How does a binder grip a surface where greasy side chains, exposed backbone and charged groups lie side by side? That is the problem posed by this site on a YqcC-like domain-containing protein from Pseudomonadota, whose helices and loops mix methionine, proline and tryptophan with polar residues. Covering nonpolar surface is generally favorable, but a polar group buried along with it needs a partner to replace the water it loses.

Target sequence: MDNQHMFQLMRELEQEMRTLGLWSGMPPSAEAMSSVMPFMYDTLRFHEWLQWVFVPRTQALMDAGRPLPGNCHIHPLAEHELARLDLESGKLLEIILRIDNTMNMDHEDQTE

Starting nanobody (VHH): EVQLVESGGGLVQAGGSLRLSCVASGITIGSTLLAWYRQPPGNERDWVATIQGGTTNYADSVKGRFTVSRDNAKNTLYLQMNSLEPEDTATYYCWDLTHSIWGQGTLVTVSS

A model of the two together, with the target as the first chain:
């Protein structure tokens, strides 16, 4: 039901990350991408995880008609991680909050 | 089962061209993040190019000579390699970063 909204949020996320200089063309190493830690925090910076893991996996789930995960709390982590960058991150944080809210609404609808 | 199978490698003279193919099965590649890597003899895998949606990016060493493209109807990723140099000799791999799947590789040998 909300997949079109999530697709739009993914596009907004990409565009704002590009505006802030956080969207790169060079992917992380294969070793970095093989991390088993949450958010791959041992090998990736937060914005790298967003670009190379979160966005593509969310889009792939939607394209396959698979349910999106619930219990999504990316926004608190984003506040901590982006505060370390000398950037105007307010718009990016707003987009991430909307992503969390959208994911969590879909999860609640699946409890019937 | 997700598989990626590369083909199109071979022996080519310096200055020549080859087109590599990477056929995917078990996934639809239209929304996935895909990349070409290469492993020169005795070295680690180096990034060559990525394609994500309609956006392509290239390593500096191949920029202007190589072109990555995708044919969604054939579920195939391509790498067009022009103006080949002996330093391009390597086994070329396609990588689906979204699903963390590598192909088995195809050998390209560029002779002087």
């Amino acid at each position: 039901m909300d997949n079109q909204h999530m697709f739009q949020l993914m596009r907004e996320l990409e565009q704002e990350m590009r505006t802030l200089g956080l969207w790169s063309g060079m992917p992380p190493s294969a070793e970095a991408m093989s991390s088993v830690m949450p958010f791959m925090y041992d090998t990736l910076r937060f914005h790298e995880w967003l670009q190379w893991v979160f966005v593509p996996r969310t889009q792939a789930l939607m394209d396959a008609g698979r349910p999106l995960p619930g219990n999504c709390h990316i926004h608190p982590l984003a506040e901590h991680e982006l505060a370390r960058l000398d950037l105007e991150s307010g718009k990016l944080l707003e987009i991430i909050l909307r992503i969390d809210n959208t994911m969590n609404m879909d999860h609640e609808d699946q409890t019937e | 089962e997700v598989q990626l199978v590369e083909s199109g490698g071979g022996l080519v003279q310096a200055g020549g061209s080859l087109r590599l193919s990477c056929v995917a099965s078990g996934i639809t590649i239209g929304s996935t993040l895909l990349a070409w890597y290469r492993q020169p003899p005795g070295n680690e895998r180096d990034w060559v190019a990525t394609i994500q949606g309609g956006t392509t990016n290239y390593a500096d060493s191949v920029k202007g000579r190589f072109t990555v493209s995708r044919d969604n109807a054939k579920n195939t990723l391509y790498l067009q390699m022009n103006s080949l140099e002996p330093e391009d000799t390597a086994t070329y791999y396609c990588w689906d970063l979204t699903h963390s799947i590598w192909g088995q590789g195809t050998l390209v040998t560029v002779s002087s």

All structures and outcomes here are computed, and none is measured in a laboratory. Numbering is sequential along each chain and follows no antibody scheme. Every edit is in the binder, and each mutant is made from and compared with the reference, the best design so far, which is initially the starting nanobody.

What happens with p.Thr50Asp in CDR2 and p.Leu97Arg in CDR3?

Result: Predicted affinity decreases sharply. In the reference, binder Thr50 hydrogen-bonds to the backbone of target Gly25 and rests against Pro27, while binder Leu97 lies on target Met33. Charges may be costly in these largely nonpolar surroundings, but the mutant has no reliable modelled placement to confirm this. Neither edit is kept.

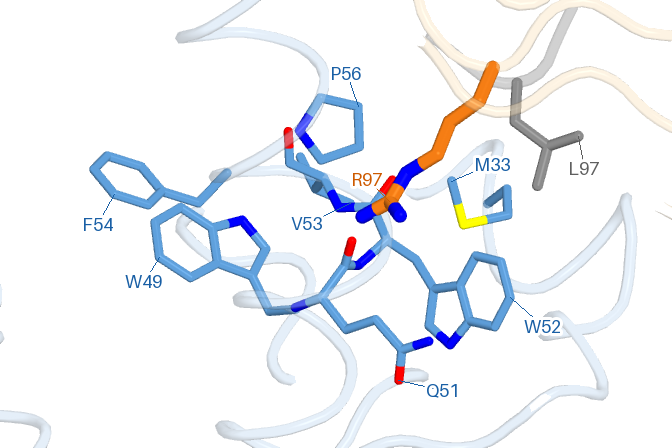
Binder p.Leu97Arg is overlaid on the reference pose near target Met33, Trp52 and Pro56, with the old side chain gray, the new one orange and target residues blue. Only one of the repeated predictions is pictured each time, with dashes for its possible hydrogen bonds; only those that persist from model to model count as bonds in the text.

How does p.Ser31Arg in CDR1 fare alongside p.Thr50Glu?

Result: The pair is predicted to be very damaging and is dropped. Binder Ser31 hydrogen-bonds to target Asp63. Arginine could in principle pair with that acid, but it is much longer, and glutamate brings a charge toward the target's Gly25 loop. No dependable complex emerges, and either edit could be responsible.

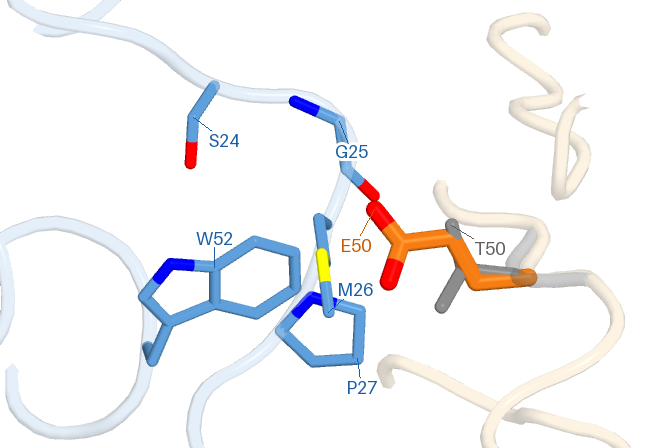
Binder p.Thr50Glu is superimposed on the reference pose beside target Gly25, Met26 and Pro27.

What about the uncharged pair p.Thr50Ile and p.Leu97Asn?

Result: Predicted binding is greatly reduced, so the reference stays. Isoleucine keeps threonine's branching but lacks a hydroxyl for the backbone of target Gly25, and asparagine puts a polar amide where leucine meets target Met33. Both are plausible costs, though the mutant's own contacts are uncertain.

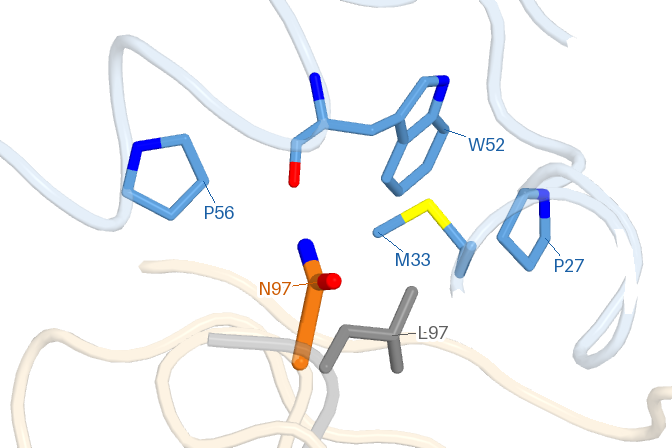
Binder p.Leu97Asn is laid over the reference pose near target Pro27, Met33 and Trp52.

What follows from combining p.Thr50Asp with p.Leu97Trp?

Result: These edits are predicted to weaken binding severely and are discarded. Tryptophan is hydrophobic but may be too bulky for leucine's place beside target Met33. Aspartate near target Gly25 could equally explain the loss, and there is no trustworthy pose to consult.

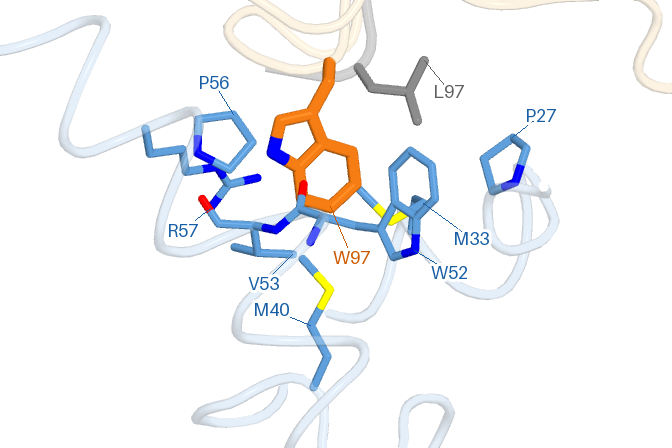
Binder p.Leu97Trp is overlaid on the reference pose among target Met33, Met40, Trp52 and Pro56.

What do p.Leu33Ile in CDR1 and p.Leu97Phe and p.Ser100Asn in CDR3 do?

Result: Predicted affinity decreases, and the reference holds. Binder Leu33 sits against target Trp52 and Pro56, while binder Ser100 only grazes target Arg57. Both leucine replacements remain nonpolar, so shape may matter here, but the mutant cannot be placed reliably.

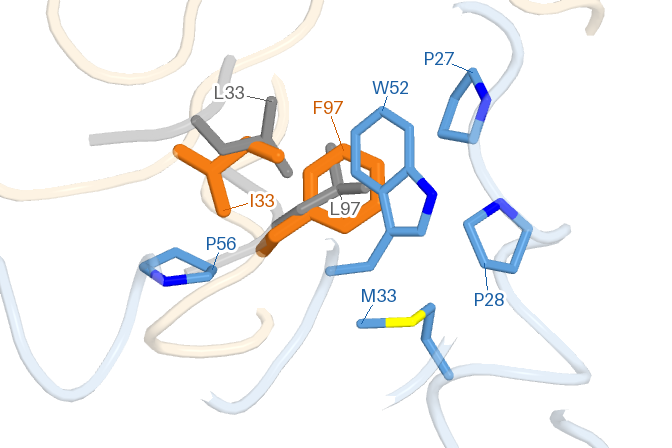
Binder p.Leu97Phe and p.Leu33Ile appear with target Pro27, Met33, Trp52 and Pro56.

How does the binder respond to p.Gln52Phe in CDR2, with p.Leu97Ala and p.Thr98Tyr in CDR3?

Result: The combination is predicted to be highly damaging and is set aside. In the reference, binder Gln52 skims target Trp23, Gln51, Val55 and Pro56, and binder Thr98 leans on target Pro56 and Arg57. Alanine probably gives up contact with target Met33, and the new rings may crowd the helix, although the binding geometry is unresolved.

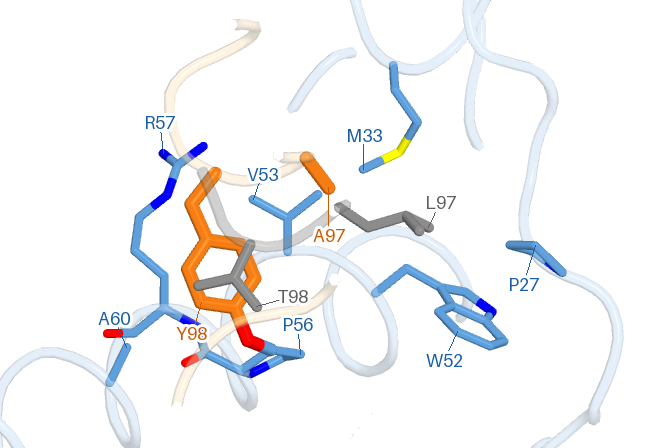
Binder p.Thr98Tyr and p.Leu97Ala are shown with target Met33, Pro56, Arg57 and Ala60.

What is the effect of p.Gln52Met with p.Thr98Ile?

Result: A large decrease in predicted affinity rules out this mutant. Each edit replaces a polar side chain near target Pro56 with a nonpolar one of broadly similar shape. Added hydrophobicity alone seems insufficient, but without a credible pose the contacts do not explain the loss.

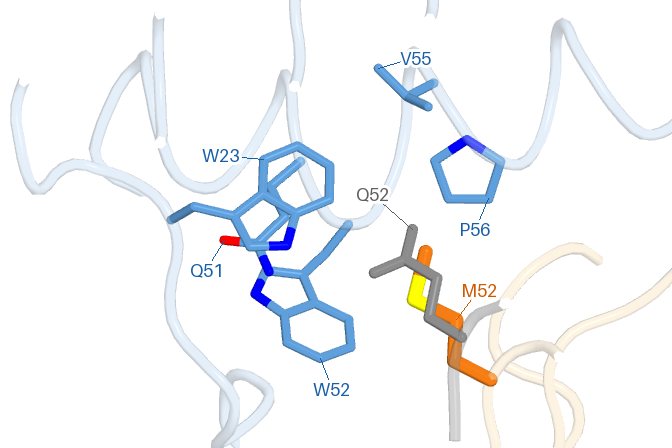
Binder p.Gln52Met is drawn beside target Trp23, Gln51, Val55 and Pro56.

What if p.Gln52Arg accompanies p.Ser100Asn?

Result: Predicted binding is essentially unchanged. Binder Arg52 forms a salt bridge with target Glu14 and lies against Trp23, while binder Asn100 brushes target Met33 and Ser34 in place of Arg57. The new ion pair brings no net gain, perhaps because removing water from charges offsets their attraction. Neither edit is carried forward.

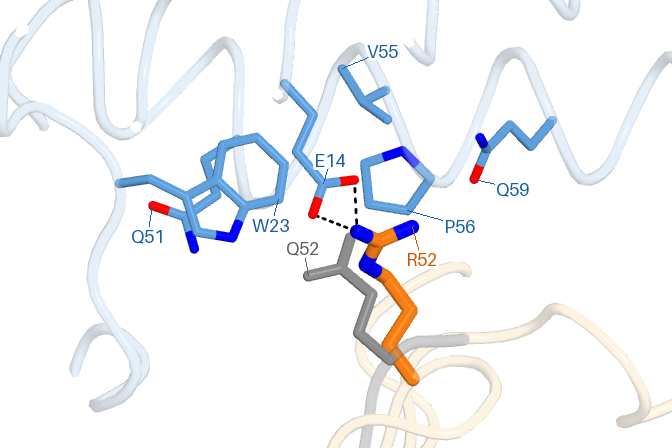
Binder p.Gln52Arg appears with target Glu14, Trp23 and Gln59.

And if p.Gln52Arg comes with p.Thr55Gly, also in CDR2?

Result: This pairing is predicted to weaken binding and is not kept. Binder Thr55 has only marginal contact with target Arg18, so glycine may act by loosening the loop. The mutant has no settled placement, however, and it also lacks the previous mutant's Asn100, so glycine cannot be singled out.

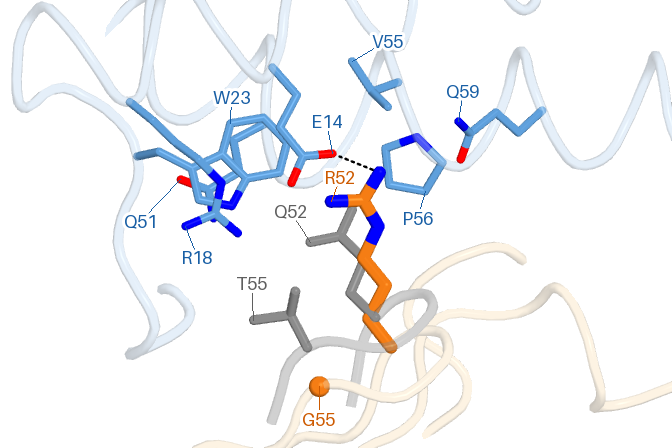
Binder p.Gln52Arg and p.Thr55Gly are shown near target Glu14, Arg18 and Trp23.

What comes of p.Ser31Thr, p.Gln52Lys and p.Thr55Leu?

Result: Predicted affinity decreases steeply, leaving the reference in place. Threonine retains a hydroxyl for target Asp63 but adds a methyl group, lysine adds a charge near target Trp23, and leucine puts hydrocarbon near target Arg18. The modelled complex is too uncertain to reveal which matters.

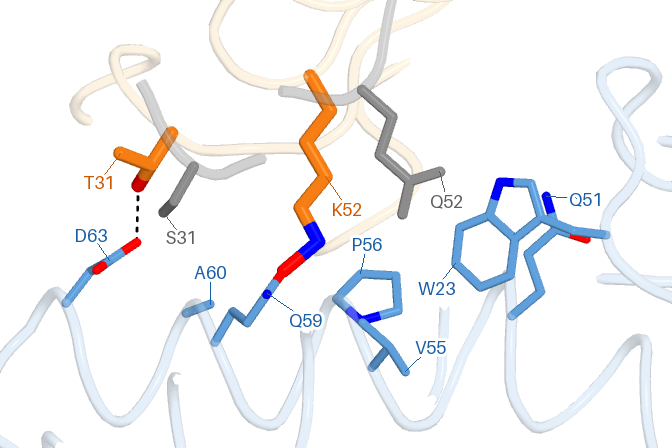
Binder p.Gln52Lys and p.Ser31Thr are drawn with target Trp23, Gln51, Gln59 and Asp63.

How do p.Thr50Val and the CDR3 edits p.Trp95Tyr and p.Thr98Asp turn out?

Result: Predicted binding is much reduced, and all three are dropped. Binder Trp95 covers target Ala30 and Met33, and tyrosine offers a smaller ring. Valine cannot make threonine's hydrogen bond to target Gly25. Any attraction between aspartate and target Arg57 apparently fails to compensate, though no firm pose supports this reading.

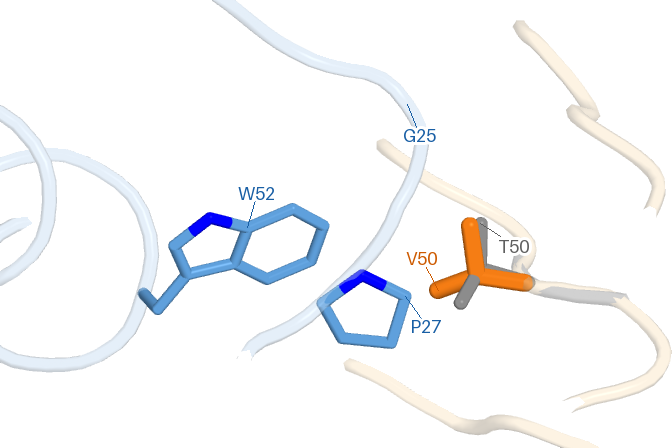
Binder p.Thr50Val is superimposed on the reference pose by target Gly25, Pro27 and Trp52.

Where do p.Ser31Gln, p.Leu33Thr and p.Gln52Asn lead?

Result: Together they are predicted to be severely damaging, so the reference remains. The side chain facing target Asp63 grows, while those facing target Trp52 and Trp23 shorten. This may upset the fit across CDR1 and CDR2, but the new contacts cannot be established.

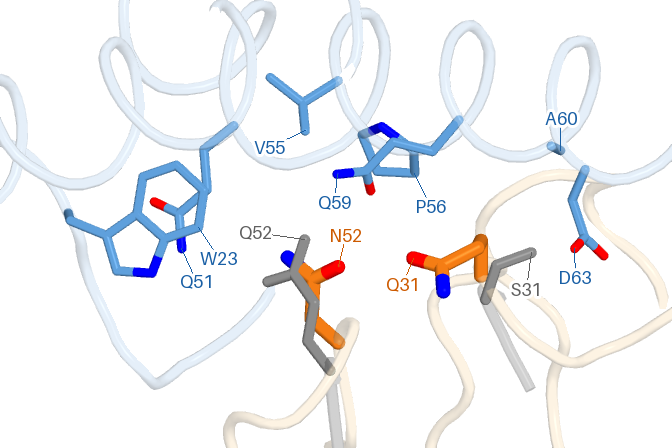
Binder p.Ser31Gln and p.Gln52Asn appear beside target Trp23, Gln51, Gln59 and Asp63.

What happens when p.Leu33Trp is paired with p.Trp95Ile?

Result: Predicted binding is reduced, and the pair is not retained. The binder gains a large ring near target Trp52 and Pro56 but loses the one over target Ala30 and Met33. With no reliable bound arrangement, the two effects cannot be separated.

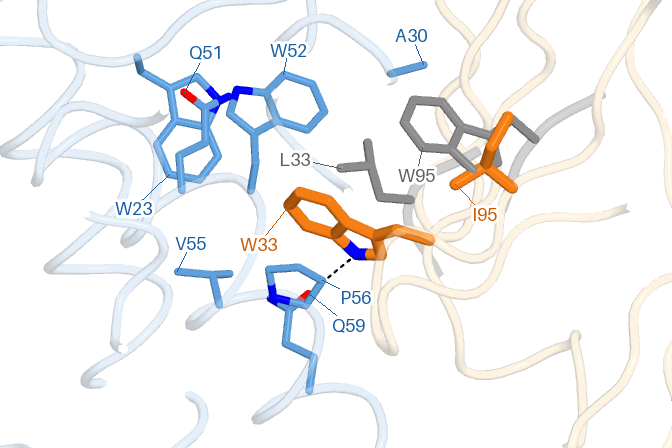
Binder p.Leu33Trp and p.Trp95Ile are shown with target Trp23, Ala30, Trp52 and Pro56.

What does p.Gly53Trp in CDR2 do together with p.Leu97Ile and p.Ser100Asn?

Result: Predicted affinity increases, and this mutant becomes the reference. Binder Gly53 has no consistent target contact, whereas Trp53 rests on target Gln59 and hydrogen-bonds to it. Binder Ile97 keeps target Met33 and also reaches Pro27, both suitable partners for a branched hydrocarbon. Binder Asn100 hydrogen-bonds to target Ser34 and the backbone of Met33, as suits an amide that can both donate and accept. Each position gains contacts, so none takes sole credit.

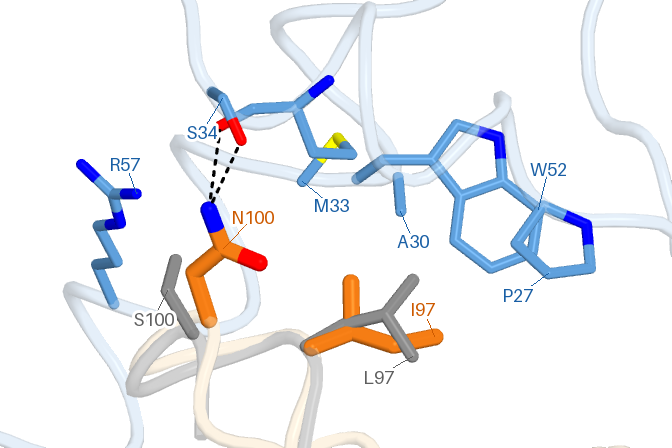
Binder p.Leu97Ile and p.Ser100Asn are drawn with target Pro27, Met33 and Ser34.

On this reference, what is the effect of p.Leu33Thr and p.Thr55Ala?

Result: Predicted binding is greatly improved, and both edits are carried forward. Binder Thr33 keeps contact with target Trp52 but gives up Pro56, and Ala55, like threonine before it, only grazes target Arg18. These local contacts do not explain the gain.

Elsewhere, binder Ser31 settles against target Gln59, binder Gln52 against target Trp23, and binder Thr50 recovers its hydrogen bond to target Gly25, absent from the preceding reference. The backbone of binder Thr98 loses a hydrogen bond to target Arg57. The smaller side chains may let the loops reseat. Since p.Leu33Thr also occurs in an earlier mutant with much lower predicted affinity, the accompanying edits appear to matter.

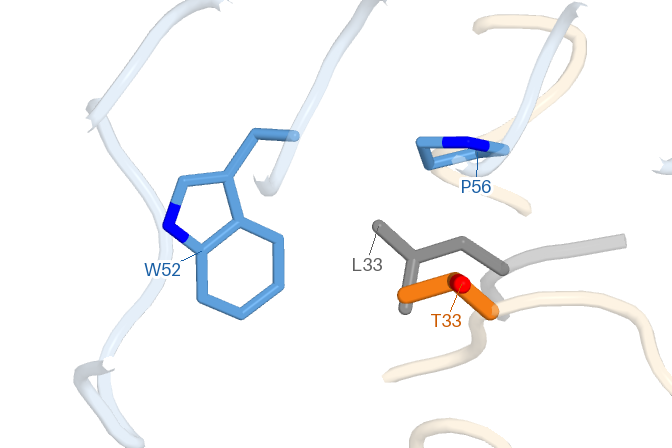
Binder p.Leu33Thr is shown next to target Trp52 and Pro56.

How do p.Ser31Lys and p.Gln52Tyr fare?

Result: They are predicted to weaken binding greatly and are discarded. Binder Ser31 touches target Gln59 and hydrogen-bonds to Asp63, but Lys31 scarcely meets that acid despite its opposite charge. Binder Tyr52 stays against target Trp23 and gains a hydrogen bond to Arg18, yet loses glutamine's bonds to the side chain and backbone of target Gln51. Well-placed short polar groups seem to be worth more here than extra reach.

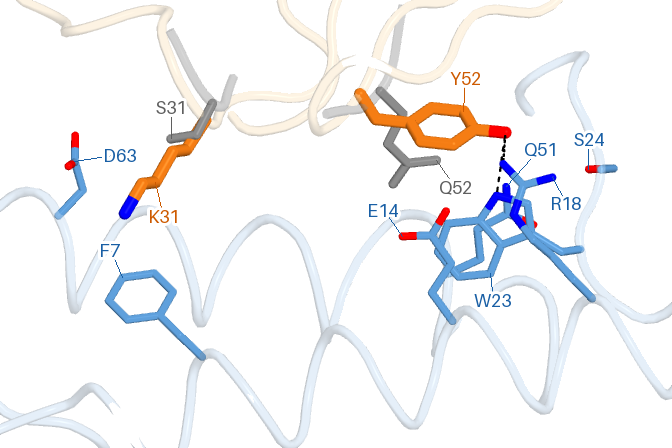
Binder p.Gln52Tyr and p.Ser31Lys appear with target Arg18, Trp23, Gln51 and Asp63.

What about p.Gln52Arg, p.Trp53Arg and p.Ile97Leu?

Result: Predicted affinity decreases markedly, and the reference stands. Binder Arg52 keeps target Trp23, forms a salt bridge with Glu14 and hydrogen-bonds to Gln59, but abandons Gln51. Binder Trp53, which in this reference covers target Met10, Glu14 and Val55, gives way to an arginine that merely brushes Gln59. Binder Leu97 retains target Trp52 and trades Pro27 for Met33.

Other contacts also disappear: binder Ser31 with target Gln59, binder Thr50 with target Gly25, and binder Trp95 with target Pro27. The lost packing and hydrogen bonds plausibly outweigh the salt bridge.

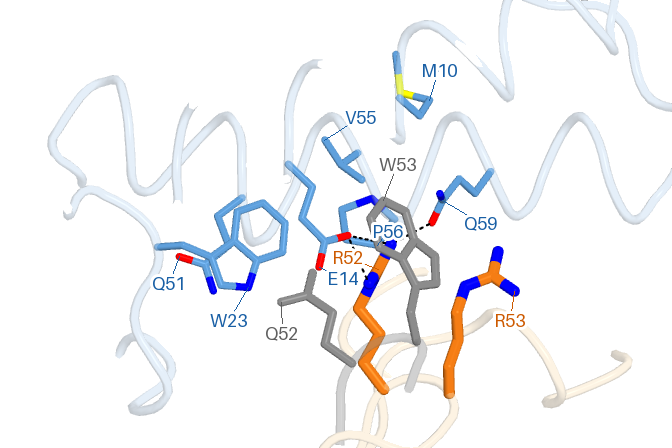
Binder p.Gln52Arg and p.Trp53Arg are drawn among target Met10, Glu14, Trp23 and Gln59.

What follows from p.Thr33Trp with p.Asn57Asp in CDR2?

Result: The pair is predicted to be advantageous and joins the reference. Where binder Thr33 meets only target Trp52, the broad ring of Trp33 spans Trp23, Gln51, Trp52, Val55 and Pro56, a mostly nonpolar patch. Binder Asp57 lies against target Gly25 just as asparagine does. Binder Gln52 shifts a hydrogen bond from the backbone of target Gln51 to that of Ser24, binder Trp53 regains its bond to target Gln59, and binder Trp95 reaches target Ser29. The wider packing of Trp33 is a plausible cause, but no mutant separates the two edits.

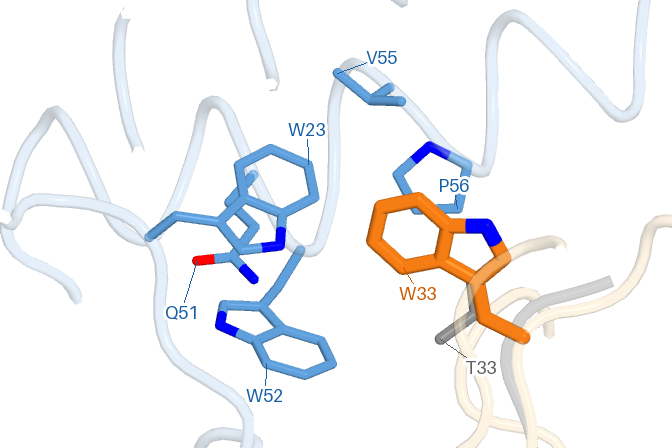
Binder p.Thr33Trp is shown with target Trp23, Gln51, Trp52, Val55 and Pro56.

This last mutant is the best design overall, with predicted binding greatly improved over the start. Relative to the starting nanobody, it carries p.Leu33Trp, p.Gly53Trp, p.Thr55Ala, p.Asn57Asp, p.Leu97Ile and p.Ser100Asn.

Final sequence: EVQLVESGGGLVQAGGSLRLSCVASGITIGSTWLAWYRQPPGNERDWVATIQWGATDYADSVKGRFTVSRDNAKNTLYLQMNSLEPEDTATYYCWDITHNIWGQGTLVTVSS

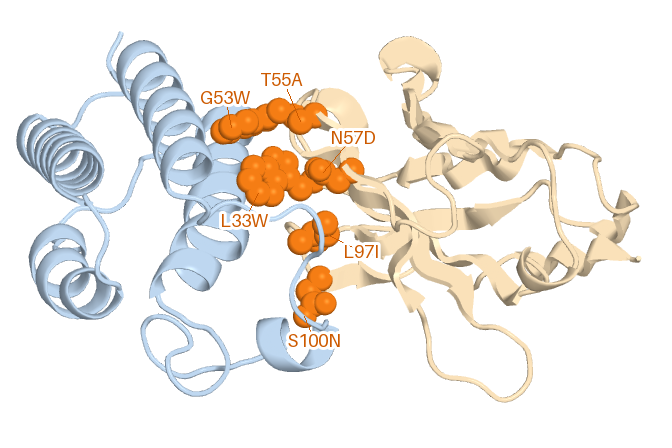
The whole final complex shows the target in pale blue and the binder in pale orange, with side chains that differ from the start as orange spheres.

What, then, does this target want from a binder?

The predictions favor broad aromatic cover. Binder Trp33 lies on the patch around target Trp52, binder Trp53 on target Met10, Arg11, Glu14 and Val55, and binder Trp95 on target Pro27, Ser29, Ala30 and Met33. The binder's framework adds Tyr37 and Trp47 around target Pro27, and Trp102 on target Ala30. Compact branched residues complete the packing, with binder Ile97 against target Pro27 and Trp52, and binder Thr98 against target Pro56 and Arg57.

Around these, the predictions favor neutral hydrogen-bonding side chains: binder Ser31 for target Asp63, binder Thr50 for the backbone of target Gly25, binder Gln52 for target Ser24 and Gln51, and binder Asn100 for target Ala30 and Ser34. Alanine at binder position 55 and aspartate at 57 are accommodated.

They argue against replacing binder Ser31, Thr50, Trp95 or Thr98, against polar, tiny or aromatic residues at position 97, and against giving up Gln52 merely to gain a salt bridge. Because every mutant combines edits, these preferences are inferences, and a residue that fares poorly in one combination may deserve another try once its neighbors change.